# An antibody interface on Cx9C motif-containing protein 4

The target was mitochondrial Cx9C motif-containing protein 4 from Agaricomycetes, or possibly one domain of it. The site comprised a helical face and an adjoining loop, approached by an antibody Fv.

Target: MQKVVCQNEACALQGCLGKNTYSPEKCDEQMRRLYLCCQRMYDSNSNADSHPCPMPSVVDRWLKSHPPQGQKSSEISG

Starting Fv: VH: QITLKESGPTLVKPTQTLTLTCTFSGFSLNTPLVQVSWIRQPPGKALEWLALIFHFGFKGNNPSLKSRLTVTKDTSKNQVVLTMTNMDPVDTATYYCARLDYDDIKDYWGQGTLVTVSS VL: DIQMTQSPSSLSTSVGDRVTITCRASQGDSNQLAWYQQKPGKAPKLLIYEASKLQSGVASRFSGSGSGTDFTFTISSLQPEDVATYFCQQAFDGVRTFGQGTKLEIK

The predicted pose of the binder on its target:
């Protein structure tokens, strides 16, 4: 059996989507973990590739539009 | 525009193995949140889900048929393949592939292909 | 294994009438249920997901409700183009199960 970069994160995401087929937003945390893993891979080698990881532009766009659940795109006074 | 097309034999003899291919076309490259399912429908009867595969390789199978089913994918050809062993006349049905995109819960179905199992 | 029981098996009613179709799962405790419409000779079309959420582009006369094991699909005012067979489908633990279908006709 051959391990691929970010395989564990991908498996966790798929498990979550299997349980939340029609509620994929419930799996945003698993998706974030996968895409952060993919981003670290691309940051260390811009030419890297791994089966679970989409293109860098897709990863960056998703992460930008889905901030961590504790903090949304809301105004914070300070 | 994303389209799906089922291909494979339309006539199969009892005991043979059916292999069906679902081919995707469109602008969707590297779409990570995609589920592909195979569903069949005997003439005039209910839909029956057979199997699914996620982009990352996670699979699900109809428990009553799991020993007969294999689903694989070939990302270089943009294809998902269903193999069903030991075909019987009761397996005569229209076979559909269907894709669910999780970004906006949008489904896409092929037109279906009728597979007849008879001597 | 999950079994899905749809009621009624067939229904004939008039344009403008309210239509109600029910679906009961033998097990499950979730809202992971969808409703599909299938017109003769066509592939099914997803209308409602997560028990009550309307798919984009689907007319507002369609609605769904329920949770756990009991689910209801409603057409508030039947239109001629709604002649079809309707299926519920539950997603549970990686398995998908369709109901046997409800054939809807207009008198």
């Amino acid at each position: 059996m051959q391990k691929v970069v970010c395989q564990n994160e991908a498996c966790a995401l798929q498990g979550c989507l299997g349980k939340n087929t029609y509620s994929p937003e419930k799996c945003d945390e698993q998706m974030r973990r996968l895409y952060l893993c993919c981003q670290r891979m691309y940051d260390s080698n811009s030419n890297a590739d791994s089966h679970p990881c989409p293109m860098p532009s897709v990863v960056d766009r998703w992460l930008k539009s889905h901030p961590p659940q504790g903090q949304k795109s809301s105004e914070i006074s300070g | 525009q994303i389209t799906l097309k089922e291909s494979g034999p339309t006539l199969v003899k009892p005991t043979q193995t059916l292999t069906l291919t679902c081919t995707f076309s469109g602008f969707s490259l590297n779409t990570p949140l995609v589920q592909v399912s195979w569903i069949r429908q005997p003439p005039g009867k209910a839909l029956e889900w057979l199997a699914l595969i996620f982009h990352f390789g996670f699979k699900g199978n109809n428990p009553s048929l799991k020993s007969r089913l294999t689903v694989t994918k070939d990302t270089s050809k943009n294809q998902v393949v269903l193999t069903m062993t030991n075909m019987d006349p009761v397996d005569t049905a229209t076979y559909y592939c269907a894709r669910l995109d999780y970004d906006d819960i949008k489904d896409y179905w092929g037109q279906g292909t009728l597979v007849t199992v008879s001597s | 294994d999950i079994q899905m029981t749809q009621s009624p098996s067939s229904l004939s009613t008039s344009v403008g009438d309210r239509v109600t179709i029910t679906c009961r799962a033998s097990q499950g405790d979730s809202n992971q249920l969808a409703w599909y419409q299938q017109k003769p000779g066509k592939a099914p079309k997803l209308l409602i997901y997560e028990a009550s959420k309307l798919q984009s582009g689907v007319a507002s006369r369609f609605s769904g409700s329920g949770s756990g094991t009991d689910f209801t699909f409603t057409i508030s005012s039947l239109q001629p183009e709604d002649v079809a067979t309707y299926f519920c489908q539950q997603a549970f633990d990686g398995v998908r199960t369709f109901g046997q279908g409800t054939k809807l006709e207009i008198k």

All structures were computed, and each outcome reflects a model's assessment of the interface rather than a measurement. Numbering is sequential along each chain, not by an antibody scheme. Binder residues are marked heavy or light, and all others are the target's.

At the start, heavy Phe54, Phe56 and Phe58 gathered around Gln14 on the helix, while heavy Tyr102 lay against Leu17, Thr21 and Pro24. The light chain surrounded Tyr22 in the loop.

## The Tyr22 pocket and the neighbouring helix

The first variant, light Q32V with light Q89Y, was far less likely to bind, by the model. Light Gln32 had hydrogen-bonded to Ser23 and the loop backbone, and light Gln89 to Tyr22. Valine lacks a polar side chain and tyrosine may have crowded the pocket, but no reliable complex emerged to check either idea.

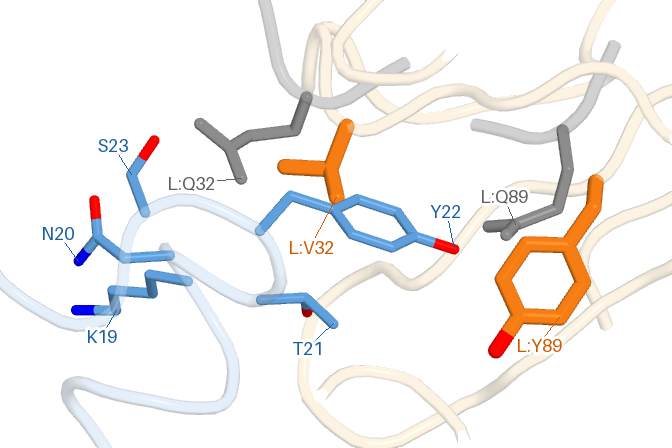
Light Q32V and Q89Y near Thr21, Tyr22 and Ser23, with old side chains gray, new ones orange and target residues blue. In every panel, a dashed line is a polar contact in that particular model; the discussion ignores those that don't recur across predictions.

Heavy P32V with light A91N made binding more likely in the model and became the best design so far. Heavy Pro32 had rested on Pro54. The valine instead met Ala10, Gln14 and Leu34, with its backbone bonded to Gln14. Light Asn91 replaced simple packing on Thr21 with hydrogen bonds to Thr21 and the Gly18 backbone, and touched Tyr22. Either change could have supplied the gain.

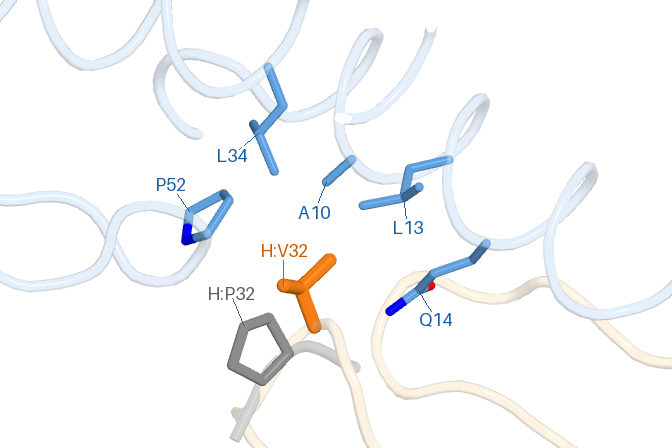
Heavy P32V near Ala10, Gln14 and Leu34, with the old binder superposed on the new pose.

Combining heavy F54N, heavy Y102A and light E50R left the modelled Fv much less likely to bind. The two aromatic rings had covered Leu17, and light Glu50 had bonded to Tyr22 and Ser23. Arginine might have suited nearby Glu25, but stripping the rings plausibly cost more. The model could not place this variant with confidence.

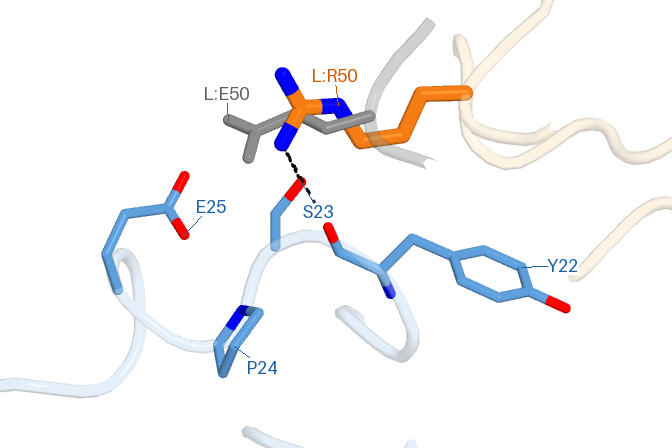
Light E50R beside Tyr22, Ser23 and Glu25.

Predicted binding also became far less likely with heavy V32P, heavy Y102F and light Q32N. The proline left the helix for Pro52, and the phenylalanine kept its packing without the tyrosine's hydrogen bonds. Light Asn32 still reached the loop backbone but lost the Ser23 bond and Tyr22 packing, perhaps because it was too short.

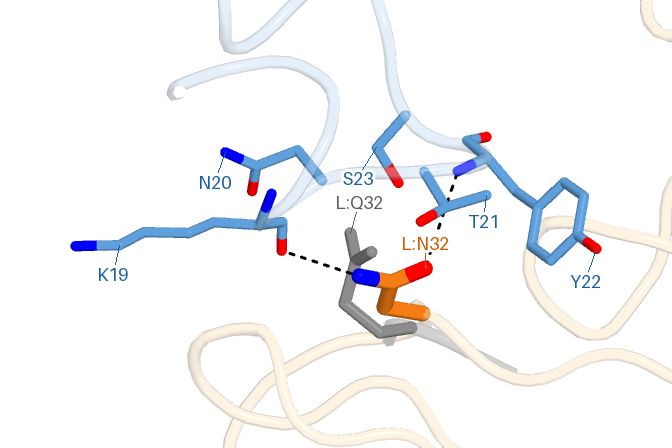
Light Q32N along the stretch from Lys19 to Ser23.

## CDR-H3 and the light-chain rim

Heavy I105V plus light N31G was less likely to bind, by the model. Both positions only grazed the target before and after, so their contacts explained little. Light Asn91 did come away from Tyr22, and glycine may have loosened CDR-L1.

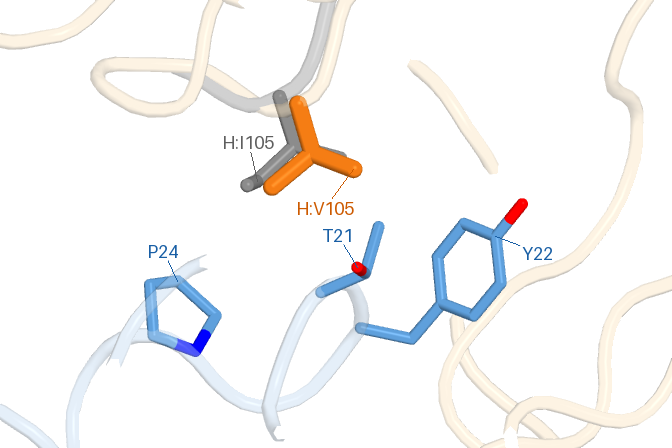
Heavy I105V near Thr21, Tyr22 and Pro24.

Heavy Y102R with light E50F lowered the predicted chance of binding. The arginine gained a salt bridge to Asp28 but gave up Thr21. Light Phe50 removed a like charge near Glu25, along with the hydrogen bonds to Ser23 and the Tyr22 backbone. Better charge pairing apparently did not repay the lost loop contacts.

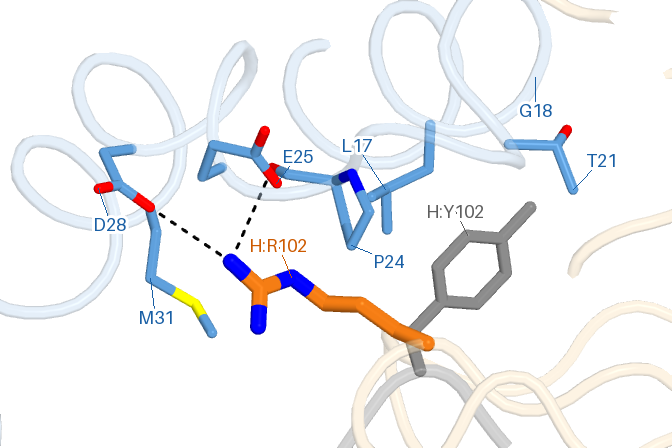
Heavy Y102R among Leu17, Pro24, Asp28 and Met31.

The model judged light S30D with light A34Y far less likely to bind. Light Ser30 had brushed Lys26, whereas the aspartate found no steady partner. Light Tyr34 touched Tyr22 as the alanine had, but its bulk may have displaced the Fv, since hydrogen bonds to Gln14, Thr21 and Tyr22 disappeared elsewhere.

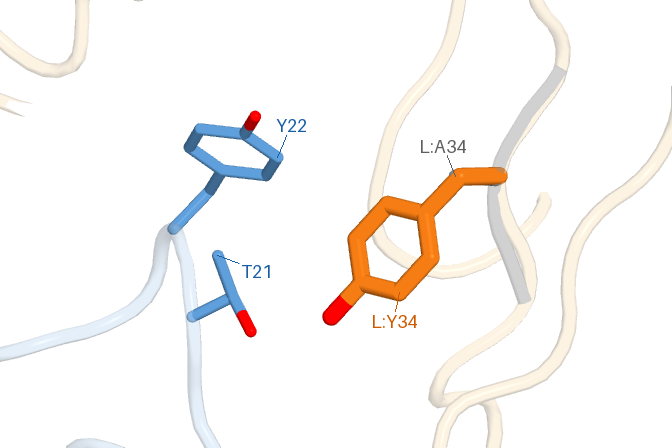
Light A34Y beside Thr21 and Tyr22, with the old binder superposed on the new pose.

Heavy F58Y with heavy Y102H left the modelled likelihood about the same and was not kept. Heavy Tyr58 extended its packing to Gly18. Heavy His102 still covered Leu17 and Thr21 without the tyrosine's hydrogen bonds, suggesting that those bonds were dispensable or their loss was offset.

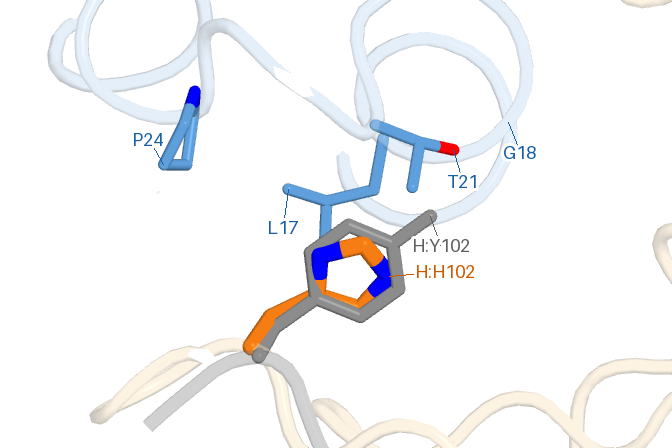
Heavy Y102H near Leu17 and Thr21.

With light L33D and light G94I, binding was predicted to be less likely. The isoleucine settled against Gly18 and Lys19, which the glycine had hardly reached. Light Leu33 had only skimmed Tyr22, but this position usually faces inward, so aspartate may have disturbed CDR-L1. Consistent with that, light Gln32 lost contacts with Asn20 and Thr21.

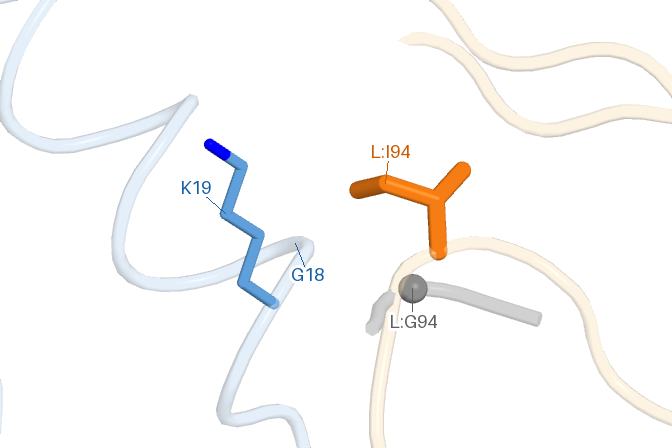
Light G94I next to Gly18 and Lys19.

Heavy I105L and light G94Y together were less likely to bind, by the model. Both turned glancing contacts into packing, the leucine on Pro24 and the tyrosine on Gly15, Gly18 and Lys19. However, Tyr22 lost its backbone bond to light Glu50 and its contact with light Asn91, so bulk at the rim may have unsettled the pocket.

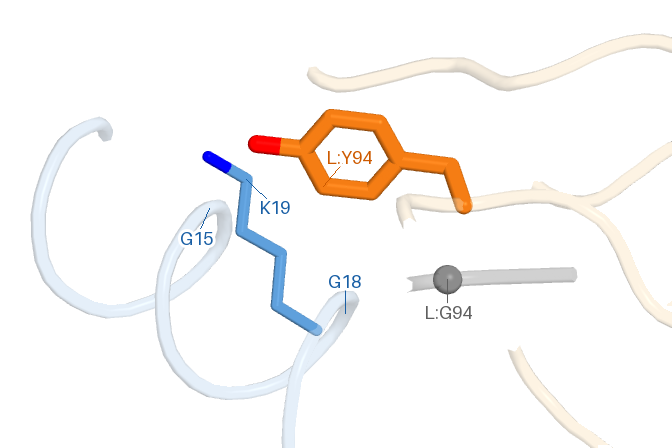
Light G94Y against Gly15, Gly18 and Lys19.

## The heavy chain from Gln14 to Pro24

Heavy F56M with heavy I105M raised the predicted likelihood of binding and became the best design so far. Heavy Met56 kept Gln7 and the backbone bond to Gln14 while releasing Ala10, His51 and Pro52. Heavy Met105 lay against Pro24, and heavy Asn30 gained a bond to Tyr35. Flexible side chains may have fitted these surfaces more easily, though neither was tested alone.

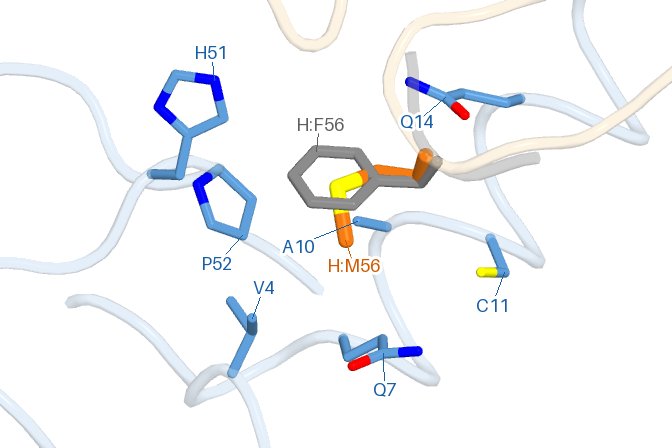
Heavy F56M among Gln7, Gln14, His51 and Pro52.

Heavy M56H paired with light S30G came out less likely to bind in the model. Histidine added a hydrogen bond to Gln14 but left Gln7, and the bonds from heavy Asn30 to Tyr35 and heavy His55 to His51 vanished. The glycine gave up a faint contact with Lys26.

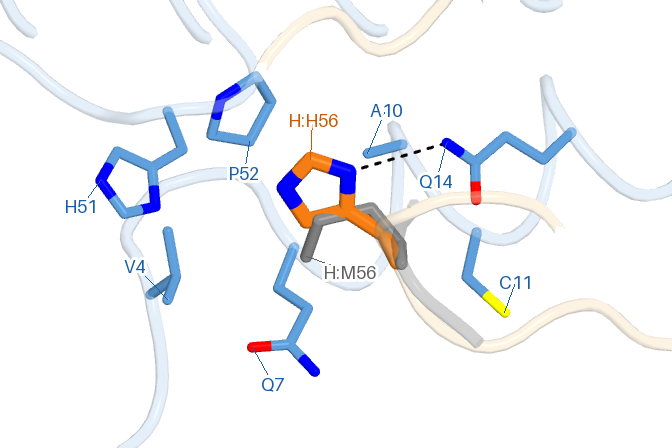
Heavy M56H near Gln7, Ala10, Gln14 and Pro52.

The computed chance of binding fell steeply with heavy M105W and light G94L. Tryptophan spread from Pro24 onto Thr21 and Tyr22, leucine met Gly18, and light Lys53 lost its salt bridge to Glu25. Crowding around the loop was a plausible cause.

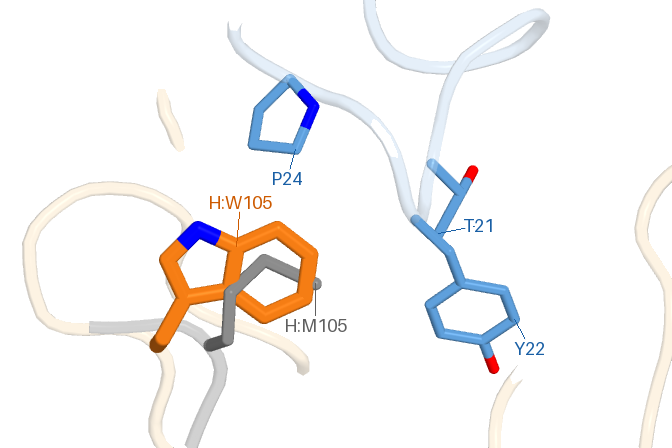
Heavy M105W beside Thr21, Tyr22 and Pro24.

Heavy L33K with heavy F58L was less likely to bind, by the model. Lysine kept the contact with Met31 but brought a charge to a nonpolar partner, a possible penalty. Heavy Leu58 held Gln14 but no longer covered Gly15.

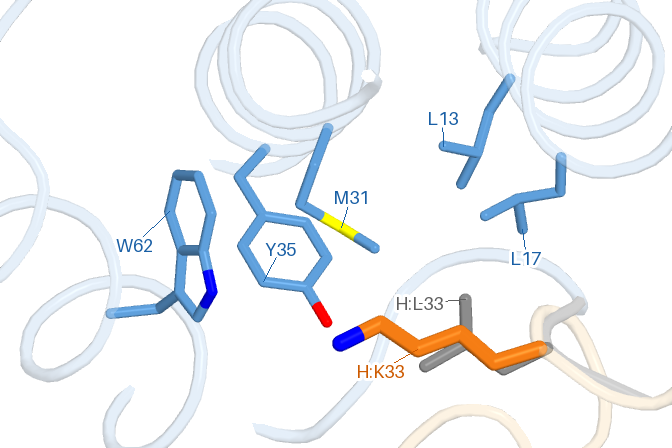
Heavy L33K near Leu13, Leu17 and Met31.

Heavy H55S, F58Y and Y102H together were more likely to bind in the model, giving a new best design so far. Heavy His55 had engaged His51, whereas the small serine hydrogen-bonded to Gln14. The two new rings preserved the old packing. Thr21 lost its bonds to heavy position 102 and light Asn91 but gained one from heavy Gln35. The ring changes had been neutral earlier, which pointed toward the serine, although the background had since changed.

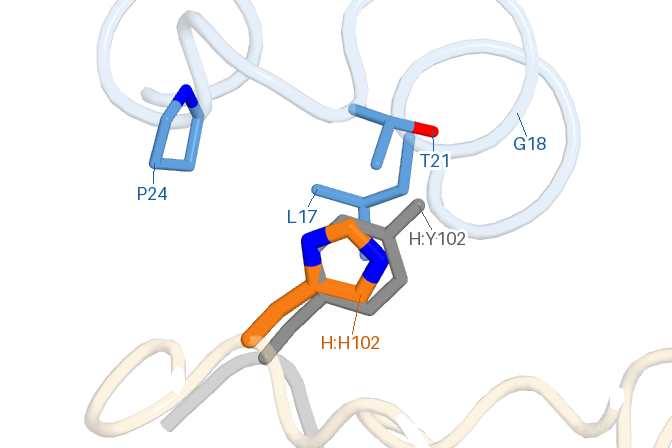
Heavy Y102H with Leu17, Gly18, Thr21 and Pro24.

## The light chain's polar contacts

Heavy V32P, light N91D and light R96F made predicted binding less likely. Proline retained the backbone bond to Gln14 but stopped packing on it and on Ala10. Light Asp91 bonded to Thr21 instead of the Lys19 backbone, while light Phe96 could not replace the arginine's bonds to Gly18 and Thr21. The salt bridge from light Asp93 to Lys19 also went.

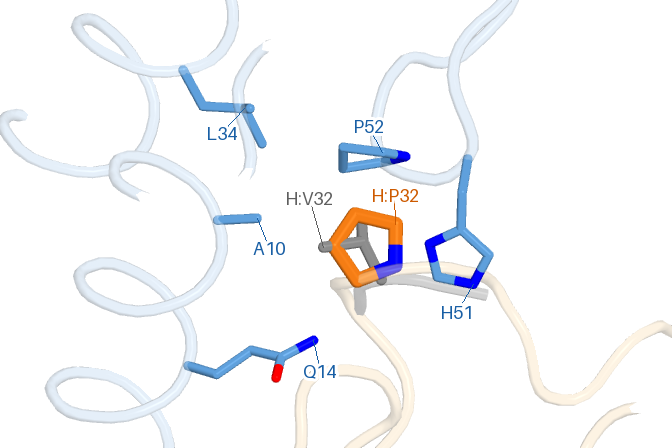
Heavy V32P near Ala10, Gln14, Leu34 and Pro52.

Heavy Y58S with light E50Q was about as likely to bind, by the model, and was not carried forward. Serine kept Gln14 but lost Gly15. Glutamine exchanged a like charge near Glu25 for a hydrogen bond to it, but its backbone bond to Tyr22 and the light Lys53 salt bridge disappeared. These effects may have cancelled.

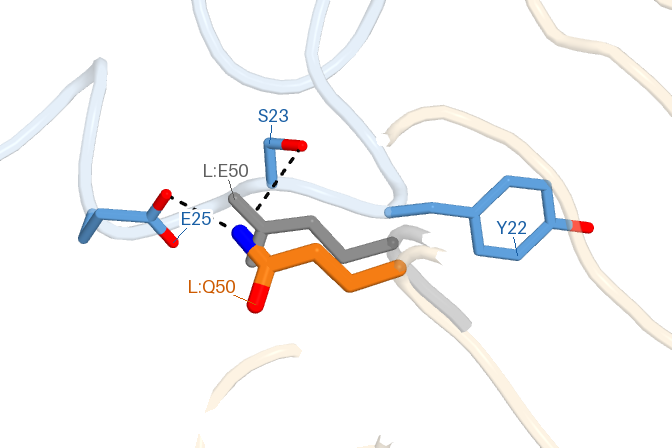
Light E50Q beside Tyr22, Ser23 and Glu25.

## The whole interface

The best design overall carried heavy P32V, H55S, F56M, F58Y, Y102H and I105M, plus light A91N. By the model, it was far more likely to bind than the starting Fv, and its interface was confidently predicted.

Final Fv: VH: QITLKESGPTLVKPTQTLTLTCTFSGFSLNTVLVQVSWIRQPPGKALEWLALIFSMGYKGNNPSLKSRLTVTKDTSKNQVVLTMTNMDPVDTATYYCARLDHDDMKDYWGQGTLVTVSS VL: DIQMTQSPSSLSTSVGDRVTITCRASQGDSNQLAWYQQKPGKAPKLLIYEASKLQSGVASRFSGSGSGTDFTFTISSLQPEDVATYFCQQNFDGVRTFGQGTKLEIK

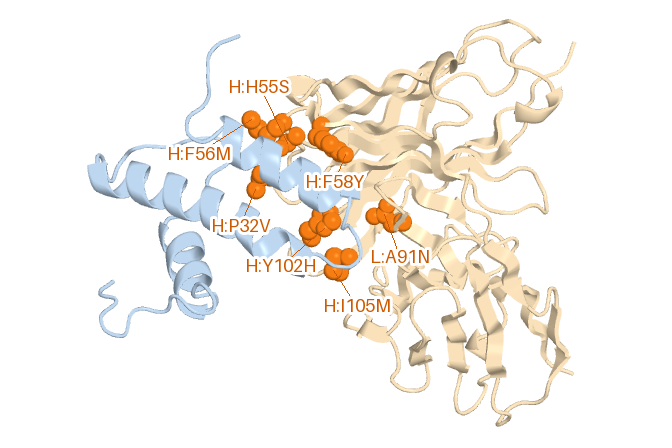
The final complex, with the target pale blue, the binder pale orange and the changed side chains as orange spheres.

Because changes always came in groups, the preferences at single positions remain inferences. On the helix, the predictions favored surrounding Gln14 with valine at heavy 32, a small polar residue at heavy 55 and flexible methionine at heavy 56. They also favored rings at heavy 54 and 102 over Leu17, and leucine at heavy 33 against Met31. Heavy 58 appeared more tolerant.

At the loop, they favored a snug Tyr22 pocket, with small light Ala34, aromatic light Tyr36 and Tyr49, and hydrogen-bonding side chains at light 32, 50, 89, 91 and 96. Methionine at heavy 105 suited Pro24. The features to avoid, by these predictions, were proline at heavy 32, charge at position 33 of either chain, and bulk at light 34 or 94 or tryptophan at heavy 105, even where it added contacts.